Interviewer: A glutamine on a helix of this VapC family toxin from Thermodesulfobacteriota meets both chains of our starting antibody Fv.

The target is: MSCLLDTHALLWTLFDPSRLGTKATDCIQNPDVTVSVSIVSLWEISLKYATGKLELSGVVPDDFPAIVRQSGFELLPIDACDAATFHHLPRMEHKDPFDRLIIWQAISHKLTLISHDSAFAAYRKLGLKVLW

The starting design is: VH: DVQLQESGPSLVKPSQTLSLTCSVTGDSLSNFLLSWIRKFPGNRLEYMGYVNSSGRRGYNPSLKSRISITRDTSKNQYYLDLNSVTTEDTATYYCANLLAPYWGQGTLVTVSA VL: DIVLTQSPATLSVTPGNSVSLSCRASQSVEDDLHWYQQKSHESPRLLIKFVSELLSGIPSRFSGSGSGTDFTLSINSVETEDFGMYFCQQSFSLPLTFGGGTKLEIK

The predicted pose of the binder on its target:
């Protein structure tokens, strides 16, 4: 089983795990599950930090590649194919562009998305698996 | 400021379990990942494993069958258990947050009959 | 496991001279390479993260360079307080690994 964290799930996993859902927690704690973090989430964190929408204590966005890897997670890059084929993701409702790219990566790489956002349910008909 | 302090026995007999505690004081998000590292005689450092705030843990494959890293969030303490020790496990043991970073002062554990 | 090979094992230097310490990785670690100093009876101290980023409070005579598999820690005009052990450490993949160390001693 392979999972992809959305940005909120990543931040809660690291800094406030009591906010994770039960199934999400079980997945994340299981060492036999590959848990990935998209570099899109790192970009989102860096942007929100720079604009004041996200506060971090004791760490800065620059630390997140190491934080992710040392937490036993894998970084998922955006490969050329992900980028070029993104247009296949329907514009069902206007959503955060970071969320849309993470959803596309989850579908394209057949990863189960760890997310609390109920708005992602619309993408299940496109093959998205969501877990909380 | 965050402070890390190792505690436990300084002498352990072969075949026994080495058990250490890391006590963390201070308030910081930097406590979200705790690792154990040991330094052998001859200055070789070995990463032993980690536990994060979500409870996910990982161990160096060289130790996988013998090692357990756990935590007690109510006490803000982290634990290392290393089973079936031999004299080759004689080392200075550190708990650390490698990201912040913070290191404990280290505790020497000698394994001897 | 990614092996980090440090050379030389021991480096003797007269204070005021400059030195370079080498760390070579068995496979690419990109820029996830860090440098520690450990003096006698002290815990390791992070000097440089991500190849070249000096931590706050570290003297500017320390610098790092390299990428991929070959990395260098440089100390310009070594001072007597600089002697001790120096370790490289990679954070590219688990398990994290350290180099064998270079002992910097006063000639």
């Amino acid at each position: 089983m392979s999972c992809l964290l959305d940005t909120h799930a990543l931040l809660w996993t690291l800094f406030d795990p009591s906010r994770l859902g039960t199934k999400a927690t079980d997945c994340i704690q299981n060492p036999d599950v590959t848990v990935s973090v998209s570099i899109v989430s790192l970009w989102e964190i860096s942007l929100k930090y720079a604009t004041g929408k996200l506060e971090l204590s004791g760490v800065v966005p620059d630390d997140f590649p190491a934080i992710v890897r040392q937490s036993g997670f894998e970084l998922l890059p955006i490969d050329a194919c992900d980028a070029a084929t993104f247009h296949h993701l329907p514009r069902m409702e206007h959503k955060d562009p970071f969320d849309r790219l993470i959803i596309w990566q989850a579908i394209s790489h057949k990863l189960t998305l760890i997310s609390h956002d109920s708005a992602f349910a619309a993408y299940r008909k496109l093959g998205l698996k969501v877990l909380w | 400021d965050v402070q890390l302090q190792e505690s436990g026995p300084s002498l352990v007999k072969p075949s026994q379990t080495l058990s250490l505690t890391c006590s963390v004081t201070g308030d910081s998000l930097s406590n979200f990942l705790l690792s154990w590292i040991r330094k052998f005689p001859g200055n070789r450092l070995e990463y032993m494993g980690y536990v994060n705030s979500s409870g996910r843990r990982g161990y160096n494959p060289s130790l996988k069958s013998r090692i357990s890293i756990t935590r007690d969030t109510s006490k803000n303490q982290y634990y290392l258990d290393l089973n079936s020790v031999t004299t080759e496990d004689t080392a200075t043991y550190y708990c650390a947050n490698l990201l912040a970073p913070y290191w404990g002062q280290g505790t020497l554990v000698t394994v001897s009959a | 496991d990614i092996v980090l090979t440090q050379s030389p094992a021991t480096l003797s230097v007269t204070p005021g001279n400059s030195v370079s310490l080498s760390c070579r990785a068995s496979q690419s670690v990109e820029d996830d390479l860090h440098w520690y100093q450990q003096k006698s009876h002290e815990s390791p101290r992070l000097l440089i993260k991500f190849v070249s980023e000096l931590l706050s409070g570290i003297p500017s005579r320390f610098s790092g360079s390299g990428s991929g598999t070959d990395f260098t820690l440089s100390i310009n005009s070594v001072e007597t307080e600089d002697f001790g052990m120096y370790f490289c450490q990679q954070s590219f993949s688990l398990p994290l690994t350290f180099g064998g160390g270079t002992k910097l001693e006063i000639k």

How should we read what follows?

Designer: Every structure and outcome is a computed view of the interface, with nothing measured in a lab. Numbering is sequential along each chain, and residues not marked heavy or light are the target's, like that glutamine, Q70. Each trial is compared with the template, the best design so far.

Interviewer: How do heavy R56V and light F50L look for binding?

Designer: Very poor; predicted binding deteriorates sharply. Heavy R56, in CDR-H2, hydrogen-bonds to the backbone of I28, N30, V33 and G72, whereas valine only packs against I28 and F73. Light 50 also shifts from A66 to D62, but the lost bonds are the likelier cause.

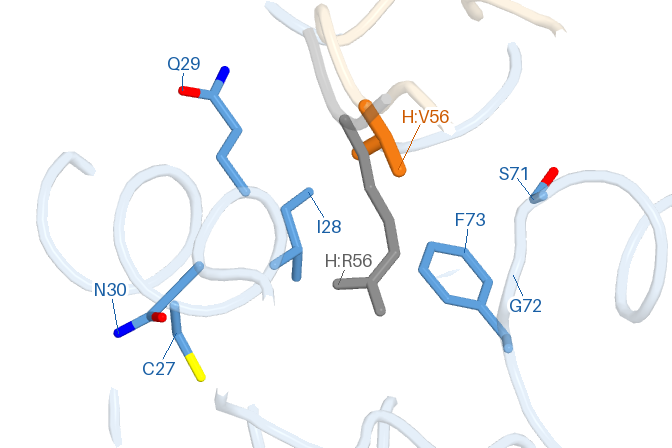
Heavy R56V near target I28, N30 and F73, with the old side chain gray, the new orange and the target blue. In every panel, a dashed line is a polar contact in that particular model; the discussion ignores those that don't recur across predictions.

Interviewer: Should heavy L33E, heavy G55S and light L96T go into affinity maturation?

Designer: No; they seem to undermine predicted binding badly. Both leucines lie against Q70, and the glycine grazes Q29. The variant has no reliable placement, so its contacts can't explain the result.

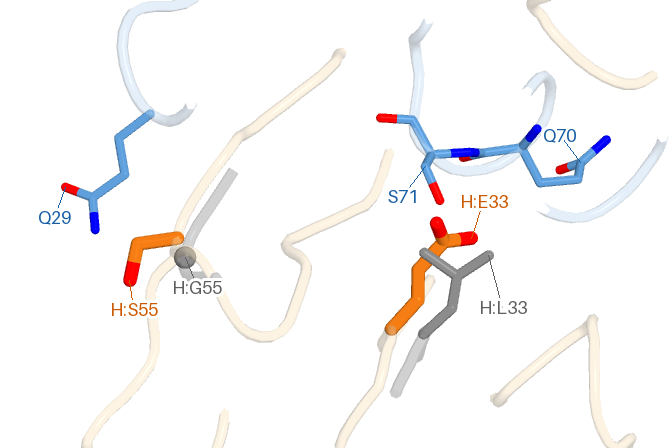
Heavy L33E and G55S with target Q29, Q70 and S71.

Interviewer: Your verdict on heavy N52H and S54I: help, hindrance or neither?

Designer: A predicted help, giving a new template. Asparagine only brushes S71 and F73; histidine packs against T13, L14 and S71 and hydrogen-bonds to S71. Isoleucine extends serine's reach to L20 and I28. Filling this greasy patch probably outweighs heavy S53's lost backbone bonds.

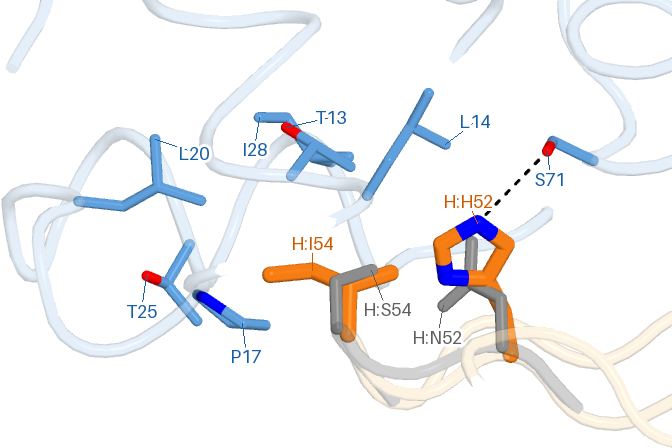
Heavy N52H and S54I with target T13, L14, L20, I28 and S71.

Interviewer: Do heavy F32Y and Y50D tighten or loosen the complex?

Designer: They loosen it in the model. Heavy 32, in CDR-H1, keeps L14 and I67 but loses F15. Aspartate at heavy 50 gives up tyrosine's packing and backbone bond at S71. Either loss could matter.

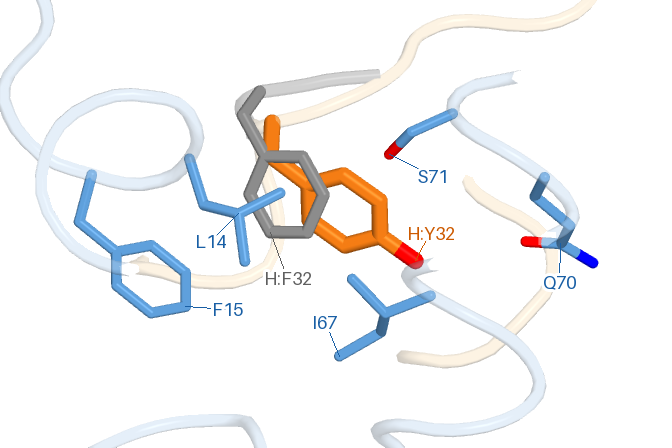
Heavy F32Y with target L14, F15 and I67.

Interviewer: Would heavy L29Y and Y50S be worth keeping?

Designer: No, predicted binding declines steeply. Heavy L29 touches F15, L56 and S57, but tyrosine retains only S57. Serine at heavy 50 seems too short to reach S71.

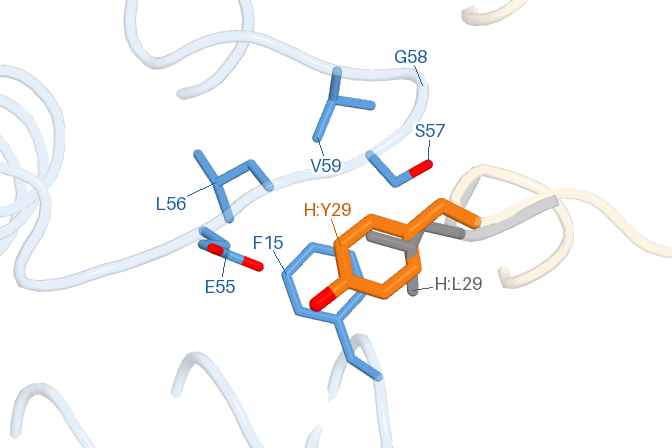
Heavy L29Y with target F15, L56 and S57.

Interviewer: How do heavy L33N and S53D look?

Designer: Poor; modelled binding deteriorates. Asparagine trades packing on Q70 for a bond to its backbone. Aspartate loses serine's faint contact with T13, L14 and P17, a largely nonpolar surface that may disfavor charge.

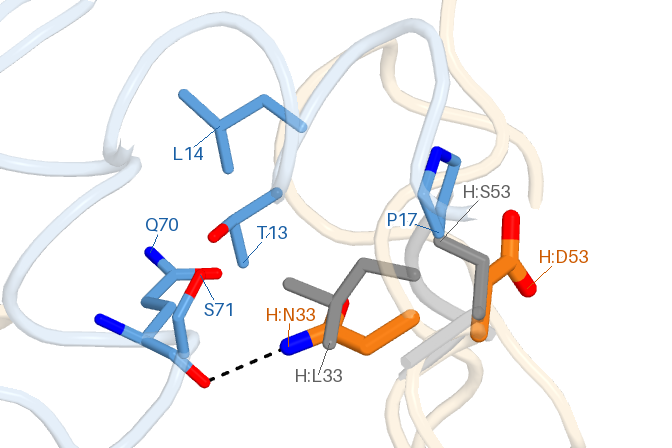
Heavy L33N and S53D with target L14, P17 and Q70.

Interviewer: Should heavy Y50N and light F50T go forward?

Designer: Optional; predicted binding seems unaffected, and the template stays. Asparagine replaces tyrosine's grip on S71 with a bond to the Q70 backbone. Threonine leaves D62, D63 and A66, suggesting neither ring is indispensable.

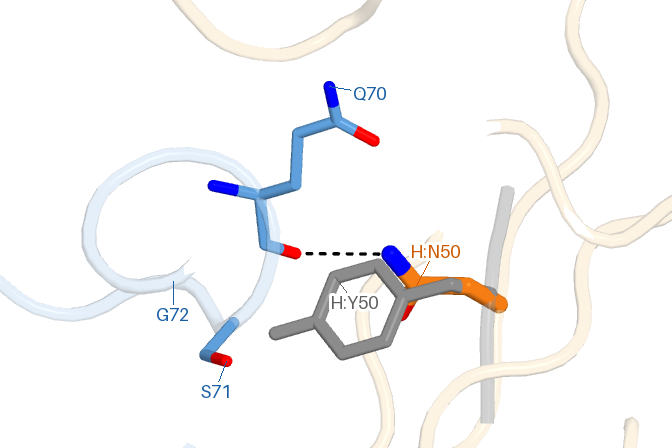
Heavy Y50N with target Q70, S71 and G72.

Interviewer: What is your verdict on heavy S30D and L99D?

Designer: A predicted hindrance. Heavy 30 loses its slight touch on the S57 to V59 loop, and heavy L29 disengages. Heavy 99, in CDR-H3, still meets I67, but putting a carboxylate against that hydrocarbon is probably costly.

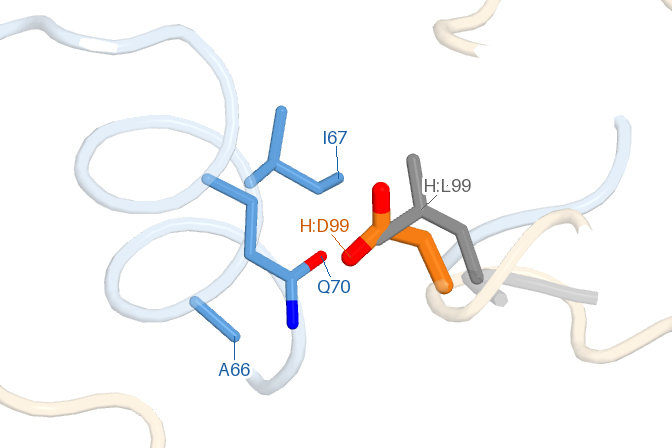
Heavy L99D with target A66, I67 and Q70.

Interviewer: Do light K49S, F92L and L94S tighten or loosen things?

Designer: They greatly loosen the modelled complex. The framework lysine's salt bridge to D63 disappears. In CDR-L3, light 92 loses its packing and backbone bond with R69, and light 94 its marginal contacts. The blame can't be divided.

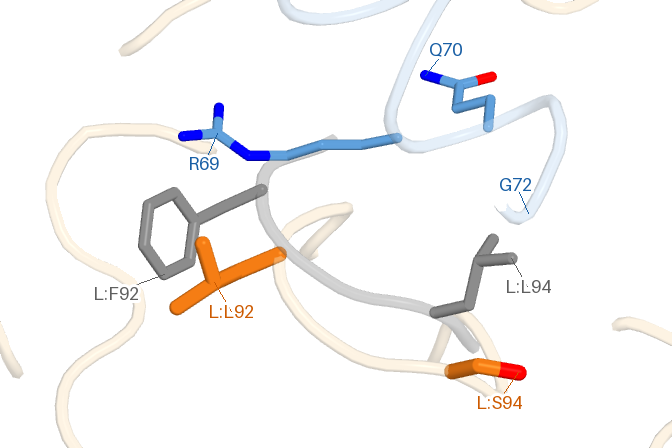
Light F92L and L94S with target R69, Q70 and G72.

Interviewer: Would you keep heavy S53L with light D32L and F92W?

Designer: Yes, predicted binding improves, and this becomes the template. Heavy L53 settles against P17, and tryptophan preserves the packing and backbone bond with R69. Light 32 surrenders its R69 salt bridge, so added nonpolar contact may compensate.

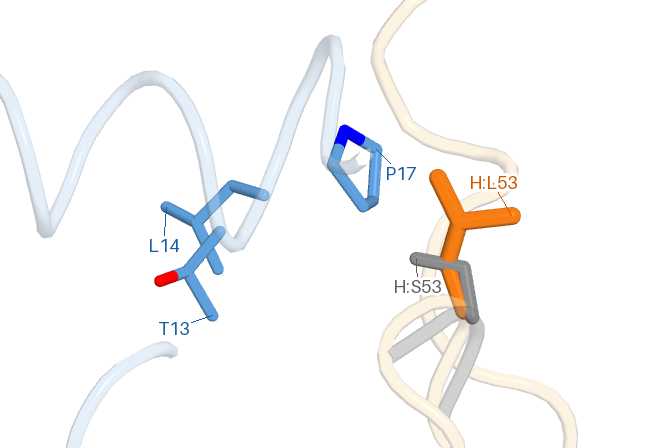
Heavy S53L with target T13, L14 and P17.

Interviewer: How do heavy F32W, heavy A100F and light L32N look?

Designer: Poor; computed binding weakens. Tryptophan only skims L14 and I67 and misses F15, perhaps fitting less well than phenylalanine. Heavy F100 newly reaches V59, but light 32 withdraws from P65 and A66, and light K49 loses its salt bridge.

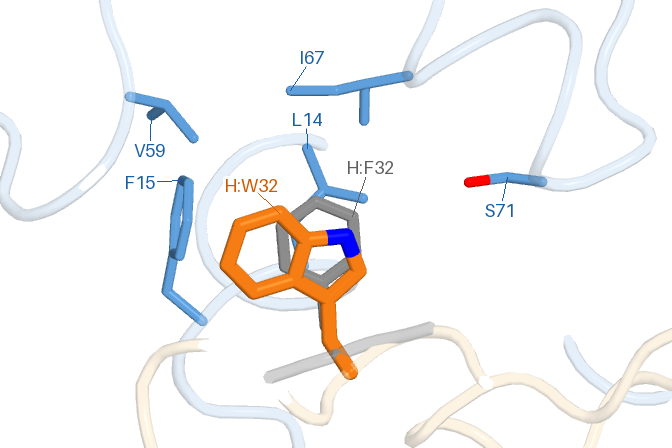
Heavy F32W with target L14, F15 and I67.

Interviewer: Should heavy F32D, Y50N and L99P advance?

Designer: No; they seem to undermine predicted binding. Aspartate abandons L14, F15 and I67. Asparagine again bonds to Q70's backbone, and proline keeps I67 while adding D63. Losing the hydrophobic ring at heavy 32 is a plausible cause.

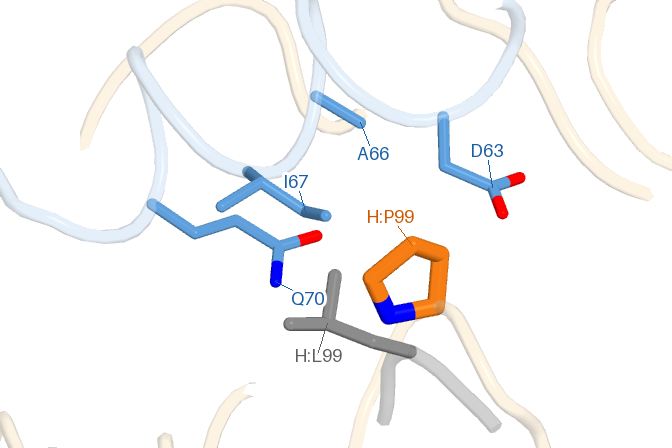
Heavy L99P with target D63, A66 and I67.

Interviewer: And your verdict on heavy H52L with light F50I?

Designer: A predicted help, so both enter the template. Leucine gives up T13, L14 and the S71 hydrogen bond, packing against S71 and F73. Isoleucine retains only D62. Meanwhile heavy F32 gains V59, heavy L33 gains S71 and heavy L53 gains F15, suggesting a snugger fit nearby.

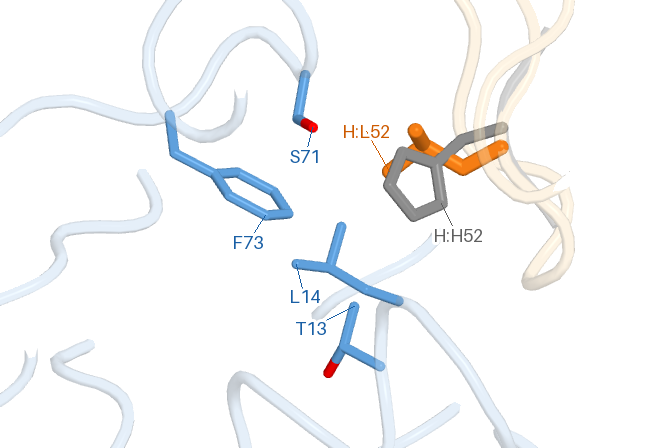
Heavy H52L with target T13, L14, S71 and F73.

Interviewer: Do heavy L33R and L52E tighten or loosen the complex?

Designer: They loosen it in the model. Arginine leaves Q70 and S71, while glutamate bonds to S71 but loses F73. Heavy F32 also loses its packing, so charges may disrupt this hydrophobic cluster.

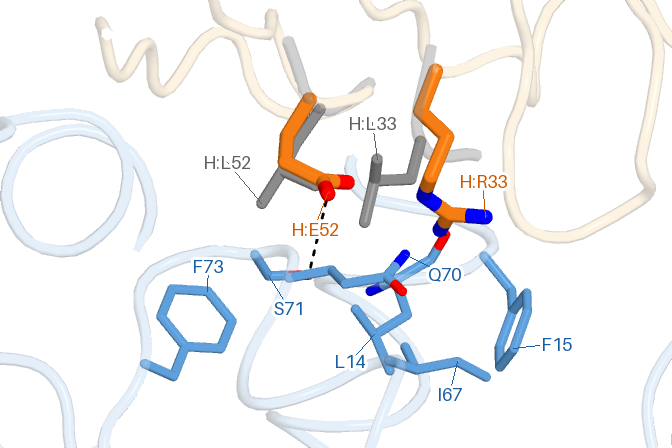
Heavy L33R and L52E with target Q70, S71 and F73.

Interviewer: Are heavy L53N and light L96Y worth adopting?

Designer: No, predicted binding declines. Asparagine keeps P17 but exchanges F15 for a bond to L14's backbone. Tyrosine keeps Q70 and adds backbone bonds to R69 and Q70. These apparently don't repay the packing lost there and at V59, S71 and D62.

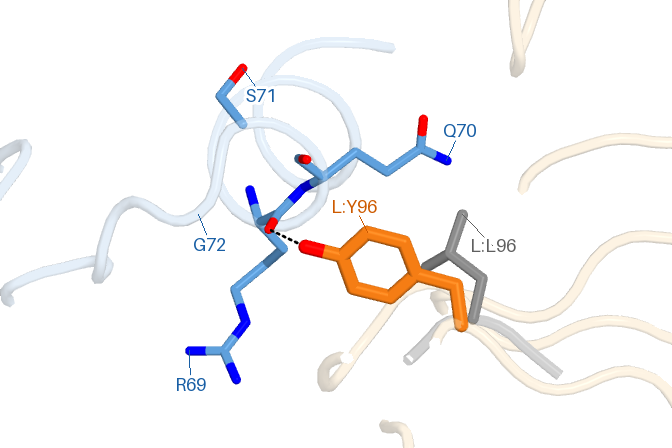
Light L96Y with target R69, Q70 and S71.

Interviewer: How do light I50F, E53T and S91L look?

Designer: Unremarkable; predicted binding is about unchanged, and the template stands. Threonine removes a like charge beside D62, along with that contact. Phenylalanine moves from D62 to D63 and A66, and leucine from Q70 to A66. Gains and losses may cancel.

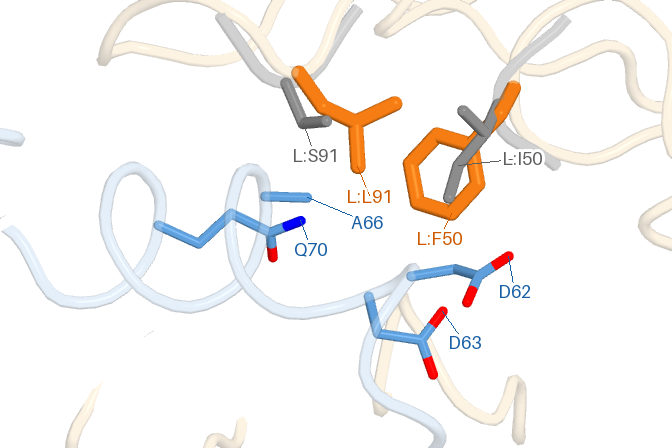
Light I50F and S91L with target D62, D63, A66 and Q70.

Interviewer: Should heavy L52Y and light S91H go into maturation?

Designer: No; they seem to undermine predicted binding severely. Both keep their old partners and add hydrogen bonds, tyrosine to S71 and histidine to Q70. Heavy L33, L53 and L99 each lose packing, which may reflect crowding, though the contacts don't fully explain so large a drop.

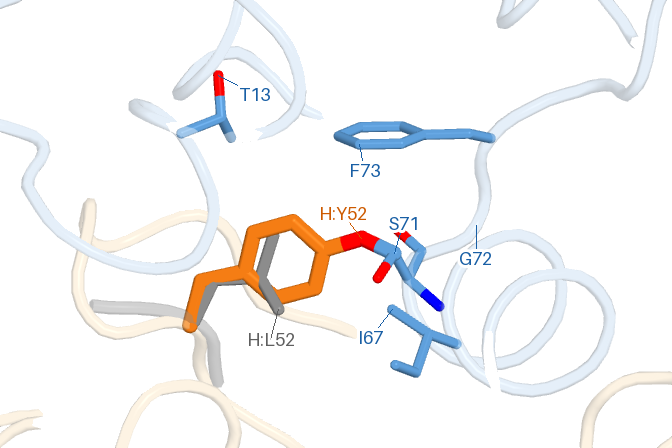
Heavy L52Y with target S71, G72 and F73.

Interviewer: Which design comes out best?

Designer: The one carrying heavy N52L, S53L and S54I with light D32L, F50I and F92W. It is predicted to bind far better than the start, with a confidently modelled interface.

Its sequence is: VH: DVQLQESGPSLVKPSQTLSLTCSVTGDSLSNFLLSWIRKFPGNRLEYMGYVLLIGRRGYNPSLKSRISITRDTSKNQYYLDLNSVTTEDTATYYCANLLAPYWGQGTLVTVSA VL: DIVLTQSPATLSVTPGNSVSLSCRASQSVEDLLHWYQQKSHESPRLLIKIVSELLSGIPSRFSGSGSGTDFTLSINSVETEDFGMYFCQQSWSLPLTFGGGTKLEIK

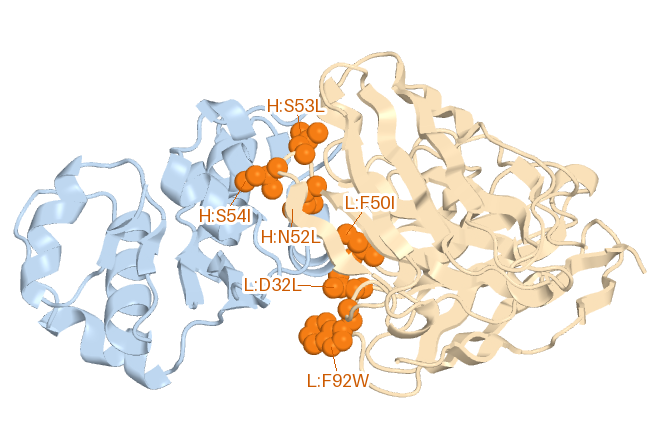
The final complex, target pale blue and binder pale orange, with changed side chains as orange spheres.

Interviewer: So what does this target want?

Designer: The predictions favor aliphatic side chains at heavy 52, 53 and 54, covering F73, F15, P17 and I28, beside heavy R56 bonding to the target's backbone. They favor heavy F32 against F15 and I67, and leucines at heavy 33, heavy 99 and light 96 around Q70. Heavy 50 suits a backbone-bonding tyrosine, or possibly asparagine. Light 92 suits an aromatic against R69, and light K49 pairs with D63, while light 50 seems tolerant.

They disfavor charges in the hydrophobic cluster, larger rings at heavy 32, and hydrogen bonds gained at the expense of packing. Since changes come in groups, each single-position preference remains an inference.